User: What is the target, and where does the binder sit?
Target: MDGDQNWPAELDLTAPAHVAAYAYWRARKPSESLVPSRHDIDPLEMPRTLLPWINLIEVHRKHGNLSYRHRLVGTGIVDMRNRDGTGRWFEDLYDHARLARVHRVLDPVVQDGQPRVLQDDLGNTGRAYRTLHSLVLPLAADGVTIDMLMAVAHYE
Starting binder: MSRRPNAYVTPLGDGDPDEFYELPAPRTAEEALEALRAAKGDPSLRLVAADLSPDPAQPRIRVAEVEDPDTGRRYLIVWIDRSADDD

The two are predicted to dock like this:
């Protein structure tokens, strides 16, 4: 049986920023809810060192498919990518292969409400290898339907 | 030598959102409490419950909840248990 990883991957939080973000997200979750709402989360309430690395992603449902749009892209992420994606749809920013990889990780978070780490070997300058590790934390305004993701970037 | 993340402390509810601490990674909720007591200079802090149940989906993530009995303020302490799996 080769389908042994059909549940959320176990989080291996090695970056201090990811531990801090998870702790904040966990602290804002109402006791009766599985996840916080976006109204429970204010990125300005997080440690200020995290703000450049926060990406808020809207989750939209169109014609039976999930679509994602950047609501906010932190300045550190903008600098690393040399592009500000705020307000842009993922399908307008990313090529087909990258879009497919992002969906393979984000769609399960939306479907089951469990955090995951996205690892993406983006390649950037050719002089230094860069790997993005994003901790993806789900949010639901009604406590059930995931409508936003908070992604915390860690480049190494 | 490998690096292990510190434990992280964040206020619950009414806490100051800028009041965050990093603590040496504890092995138990009691160690986490003692580290927070030392960091805040407040020996009155107490566990709300020892070793809050881990999220079944995330068995290495450990959580402890601490209360200041004089003010009612609460804190969440999160750390990663990276000890070897049992079996």
């Amino acid at each position: 049986m080769d389908g042994d990883q059909n549940w959320p991957a176990e989080l291996d939080l090695t970056a201090p920023a990811h531990v801090a973000a998870y702790a904040y997200w966990r602290a804002r979750k109402p006791s009766e809810s599985l996840v916080p709402s976006r109204h429970d989360i204010d990125p300005l309430e997080m440690p200020r060192t995290l703000l450049p690395w926060i990406n808020l992603i809207e989750v939209h449902r169109k014609h039976g498919n999930l679509s994602y749009r950047h609501r906010l892209v932190g300045t550190g992420i903008v600098d690393m990518r040399n592009r500000d994606g705020t307000g842009r749809w993922f399908e307008d920013l990313y090529d087909h292969a990258r879009l497919a990889r992002v969906h393979r990780v984000l769609d399960p978070v939306v479907q089951d409400g469990q955090p995951r780490v996205l690892q993406d070997d983006l390649g950037n300058t050719g002089r230094a290898y860069r790997t993005l590790h994003s901790l993806v934390l789900p949010l639901a305004a009604d406590g059930v339907t995931i409508d936003m993701l908070m992604a915390v970037a860690h480049y190494e | 030598m490998s690096r292990r993340p510190n434990a992280y402390v964040t206020p619950l509810g009414d806490g100051d959102p800028d009041e965050f601490y990093e603590l040496p990674a504890p092995r138990t909720a009691e160690e986490a409490l003692e580290a927070l007591r030392a960091a805040k200079g407040d020996p009155s802090l107490r566990l709300v419950a020892a070793d809050l149940s881990p999220d079944p989906a995330q068995p290495r993530i450990r959580v402890a909840e601490v209360e200041d009995p004089d003010t009612g303020r609460r804190y969440l302490i999160v750390w990663i248990d990276r000890s070897a799996d049992d079996d």

Reply: The target is a PAS domain-containing protein from Alphaproteobacteria, possibly a single domain of it. The 87-residue minibinder lays its strands against the target helix carrying Y22, A23, R26 and A27, while its loops reach target E10 to T14 and E45 to R48. All structures and binding outcomes here are model predictions, not measurements.

User: What do the binder edits P5R, G13A and D18Y do together?

Reply: They are predicted to destabilize the complex severely, leaving no reliable pose. In the starting design, binder P5 rests on target T14 and V19, G13 grazes target R28, and D18 forms a salt bridge with target R48. Tyrosine cannot supply that charge, though any of the edits could be responsible.

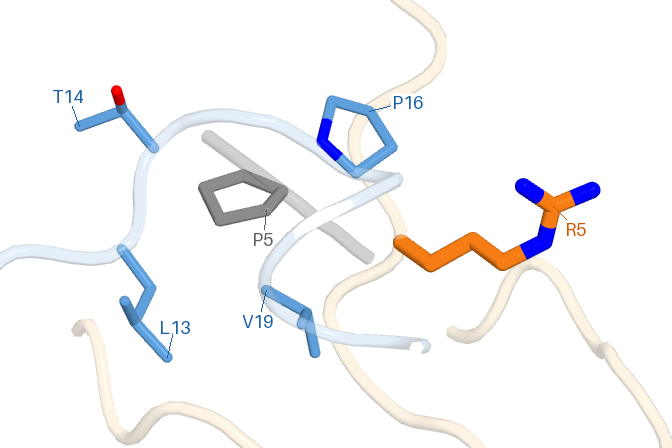
P5R overlaid on the earlier pose near target T14 and V19, with the old side chain gray, the new one orange and target residues blue. Dashes in these pictures mark polar contacts in a single prediction; some don't hold up in repeat predictions, and the text doesn't count them.

User: And Y8L with F20K?

Reply: This variant ranks about level with the start, which remains the running best. The binder docks differently: strand residue 8 leaves target A20, A23 and P47 for W7, and loop residue 20 loses target P47 without finding a steady partner.

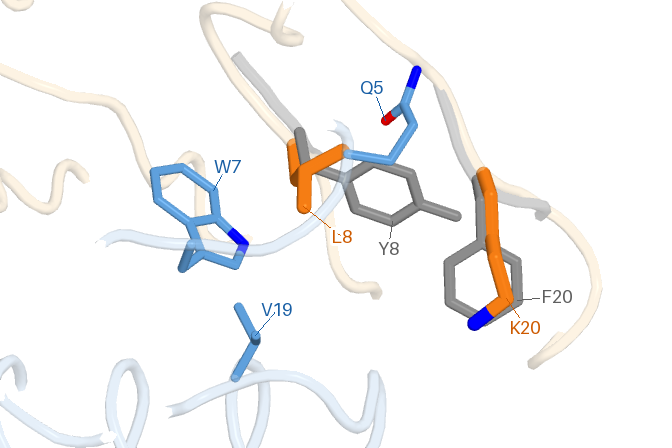
Y8L and F20K near target Q5, W7 and V19, with the old binder overlaid on the new pose.

User: How about P5V and F20L?

Reply: Predicted affinity is much lower, and the placement is uncertain. Both edits keep hydrophobic side chains where the binder met target T14, V19 and P47. Proline's rigidity or phenylalanine's shape may matter, but the pair cannot separate them.

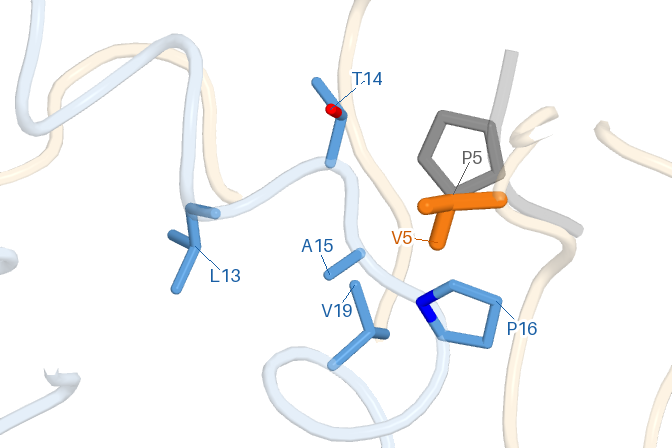
P5V near target T14, P16 and V19.

User: What about Y8E, L12F and V63E?

Reply: They are predicted to stabilize the complex, and become the running best. Binder V63, on a strand, only brushed target R26, whereas glutamate lies against it and forms a salt bridge, a plausible source of the gain. Binder E8 touches target V19 and A20, giving up A23 and P47, and F12 keeps leucine's contact with target A27.

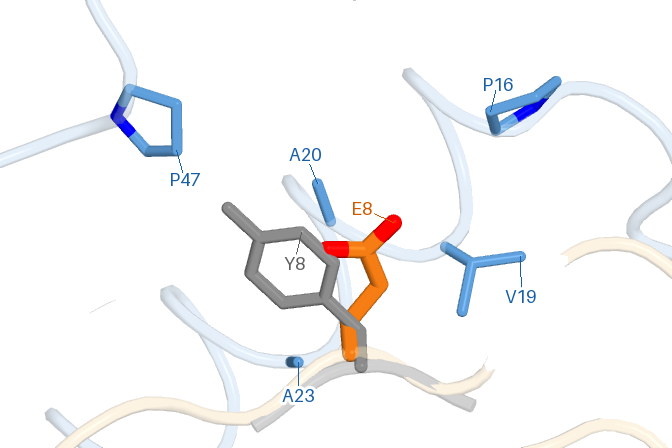
Y8E near target V19, A20, A23 and P47.

User: What happens on adding T10A and F20M?

Reply: Predicted affinity is higher, so both are carried forward. Binder strand residue 10 keeps target A23 but releases Y24. Binder M20 retains target Y24 and P47, exchanging E45 for A20, and binder E8 now reaches target A23. A small alanine and a flexible methionine may let the sheet settle against the helix.

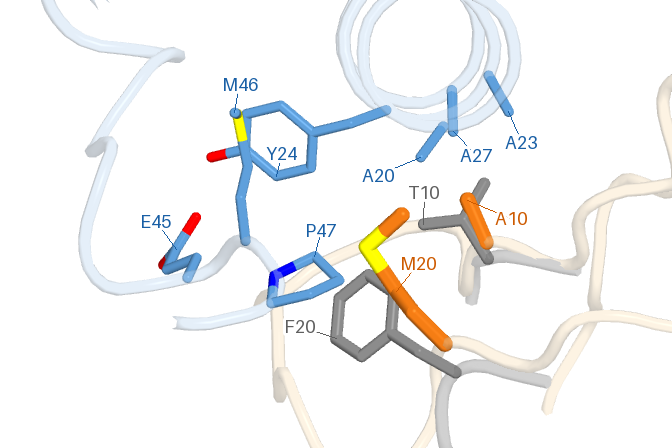
F20M and T10A near target A20, A23, Y24 and P47.

User: And F12G with G13D?

Reply: The variant ranks far lower, with no dependable pose. In the running best, binder F12 covers target A27, and the G13 backbone hydrogen-bonds to target R28. These edits remove the ring and add a side chain where the loop runs close to the target; either could dislodge it.

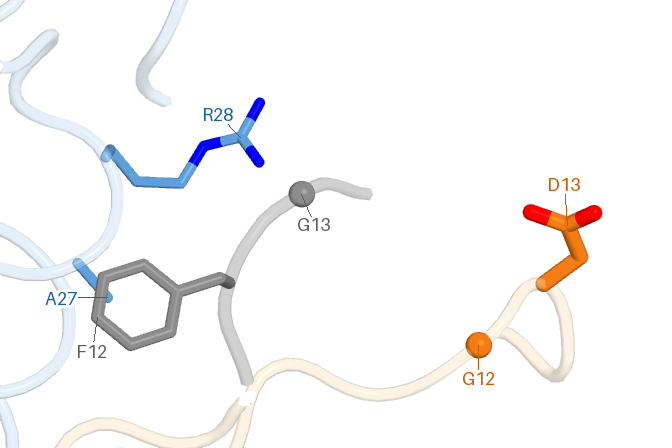
F12G and G13D overlaid on the earlier pose near target A27 and R28.

User: How do M20P and Q58D fare?

Reply: Predicted affinity drops sharply, and no clear pose emerges. Proline probably cannot span target A20, Y24 and P47 as methionine does. Binder loop residue Q58 hydrogen-bonds to the backbone of target A9 and L11, while aspartate is shorter, normally cannot donate such bonds, and would bring negative charge near target E10.

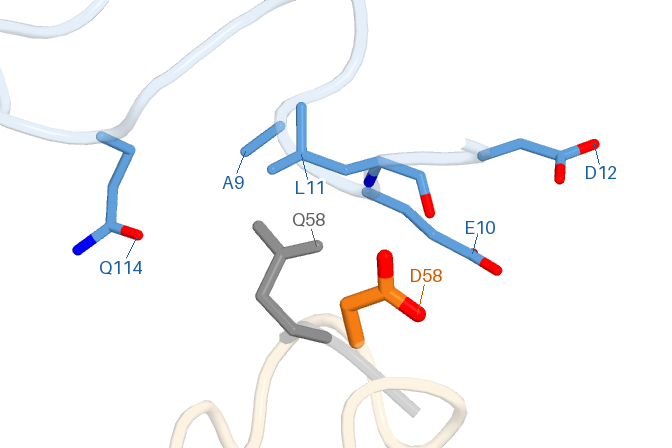
Q58D overlaid on the earlier pose near target A9, E10 and L11.

User: What of E22A and L76F?

Reply: These are predicted to destabilize the complex greatly, and the binder has no trustworthy placement. Binder E22 hardly meets target P16, but strand residue L76 sits against target R26 and A27. A rigid ring might crowd that spot, although it isn't tested alone.

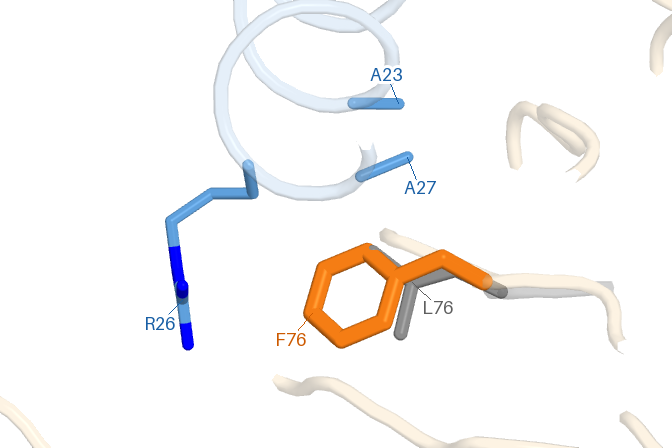
L76F near target A23, R26 and A27.

User: Suppose E8Y and E63V restore those starting residues?

Reply: That ranks far below the running best. Binder V63 loses the salt bridge and only skims target R26, while Y8 keeps target V19 but loses A20 and A23. At least one of the glutamates therefore seems preferable to the residue it replaced.

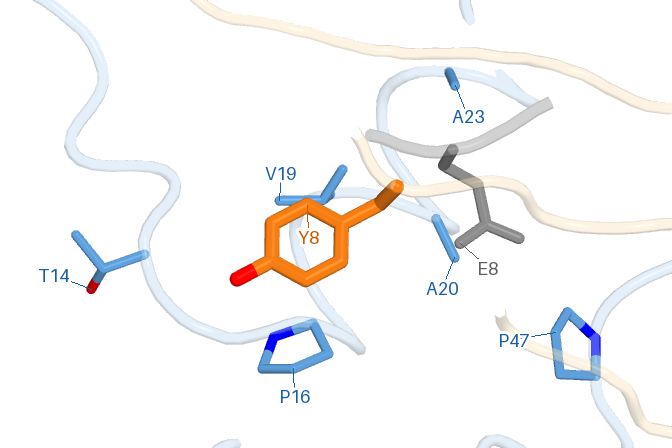
E8Y near target V19, A20 and A23.

User: And V78I, I80F and R82M?

Reply: Predicted affinity is far lower. On the binder strand, I78 adds target R26 to valine's contacts with Y22 and A23, and F80 still meets target L13. Binder M82 gives up arginine's salt bridge with target D12. That loss or the extra bulk could explain the drop.

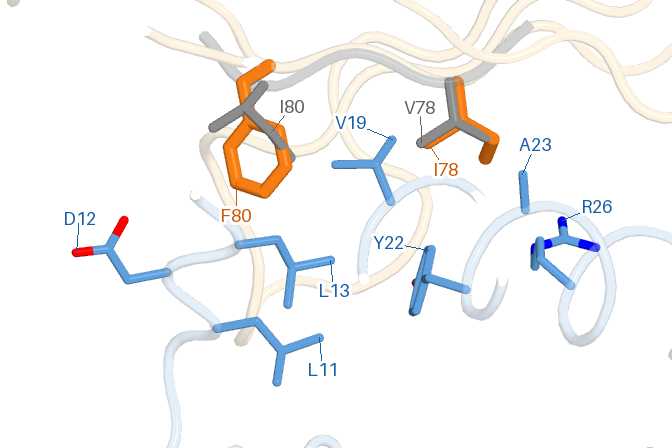
V78I and I80F near target L13, Y22, A23 and R26.

User: What comes of E8D and A10L?

Reply: The variant ranks much lower and lacks a convincing pose. Binder E8 lies along target V19, A20 and A23, and aspartate offers less carbon chain to cover them. Binder A10 faces target A23, where leucine may not fit.

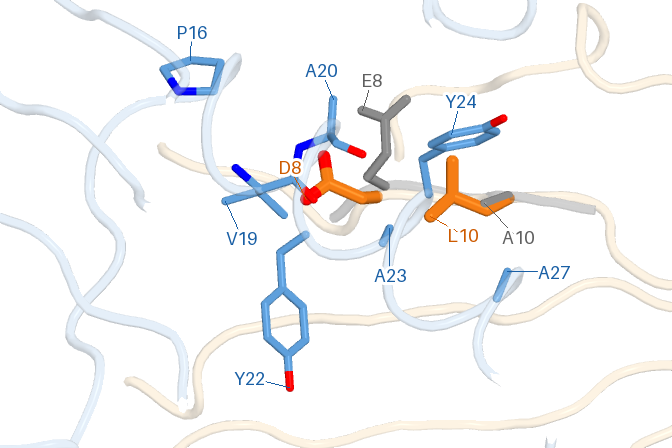
E8D and A10L overlaid on the earlier pose near target V19, A20 and A23.

User: What about D55Q and Q58M?

Reply: The pair is predicted to stabilize the complex and becomes the running best. Binder D55 scarcely reached target Q114; glutamine hydrogen-bonds to target Y22 and rests against it and P115. Binder M58 trades glutamine's bonds to the target backbone for a largely hydrophobic patch of target L13, Y22, P115, R116 and L135. Filling that patch plausibly outweighs the lost salt bridges from binder R60 and R82 to target E10 and D12.

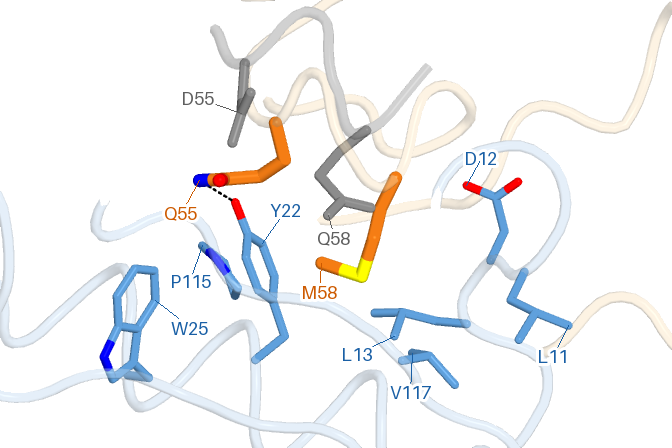
Q58M and D55Q near target L13, Y22 and P115, with the old binder overlaid on the new pose.

User: And Q55F with I80V?

Reply: Predicted affinity is lower. Binder F55 adds contacts with target W25 and Q114 but cannot keep the hydrogen bond to Y22, and binder P56 slips off target Q114. The smaller V80 still touches target L13. The hydrogen bond may be worth more than the ring's added surface, though valine could contribute to the loss.

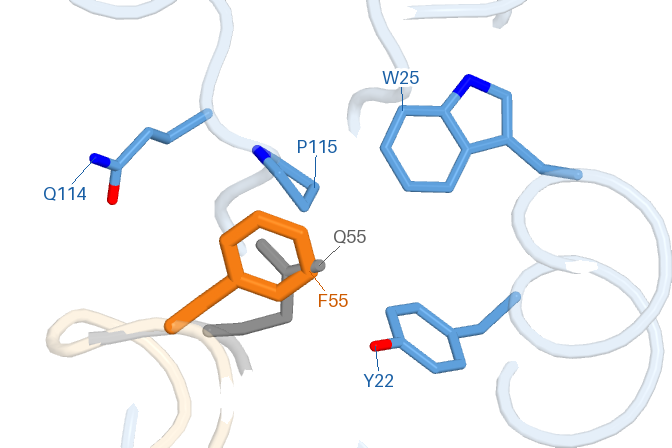
Q55F near target Y22, W25, Q114 and P115.

User: How do A10I and L76K compare?

Reply: They rank far lower, with the pose unresolved. Isoleucine adds bulk opposite target A23. Lysine replaces a leucine nestled against target A23, R26 and A27, and its positive charge could repel the arginine.

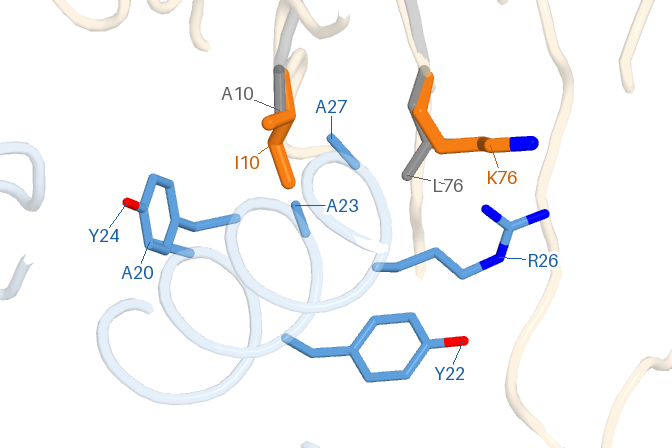
L76K and A10I overlaid on the earlier pose near target A23, R26 and A27.

User: What do M1F and E8M do?

Reply: Predicted affinity is essentially unchanged, so the running best stands. Binder residue 1 has no lasting target contact either way, and M8 covers the same target V19, A20 and A23 as glutamate. This suggests that position 8 does not need a charge.

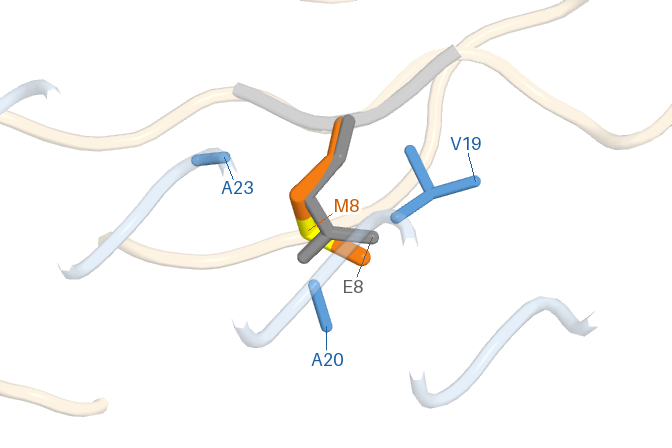
E8M near target V19, A20 and A23.

User: And P11L, G13D and I61Q?

Reply: They are predicted to destabilize the complex heavily, and no firm pose results. Binder P11 only grazes target A27, but the G13 backbone hydrogen-bonds to target A27 and R28, where aspartate might distort the loop. Glutamine also puts a polar group where binder strand residue I61 covers target L13 and Y22.

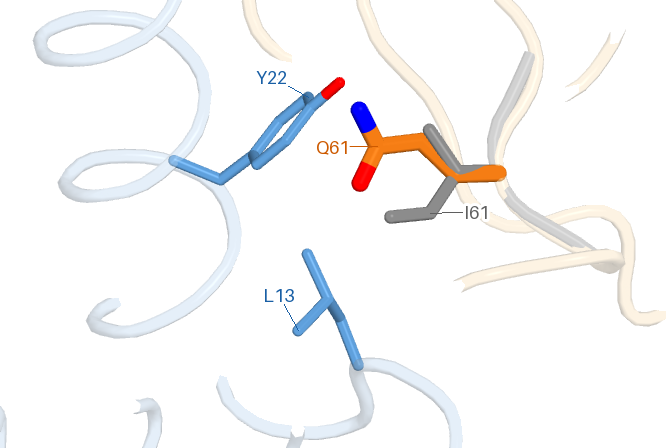
I61Q overlaid on the earlier pose near target L13 and Y22.

User: Which design comes out best overall?

Reply: The one carrying Y8E, T10A, L12F, F20M, D55Q, Q58M and V63E. It ranks far higher than the start, with a confidently predicted interface.
Final binder: MSRRPNAEVAPFGDGDPDEMYELPAPRTAEEALEALRAAKGDPSLRLVAADLSPQPAMPRIREAEVEDPDTGRRYLIVWIDRSADDD

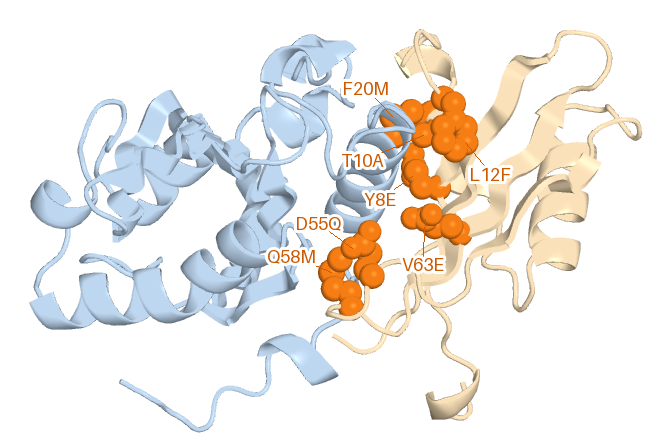
The final complex, with the target pale blue, the binder pale orange and side chains that differ from the start as orange spheres.

User: So what does this target want from a binder?

Reply: The predictions favor close hydrophobic cover of its helix, with a few well-placed polar partners, though every variant combines edits, so individual roles are inferred. Binder E63 pairs with target R26, and both it and Q55 hydrogen-bond to target Y22. Binder M58 fills the patch around target L13, P115 and L135, beside the aliphatic I61, V78 and I80.

Along the helix, the predictions favor a small residue at binder position 10, leucine at 76, and long, flexible side chains at 8 and 20. Binder P5 and F12 cover the two ends, and G13 allows backbone bonds to target A27 and R28.

They argue against bulk opposite target A23, an aromatic ring or positive charge at binder 76, losing the hydrogen bond at 55, and replacing G13, since every variant that does so ranks far lower.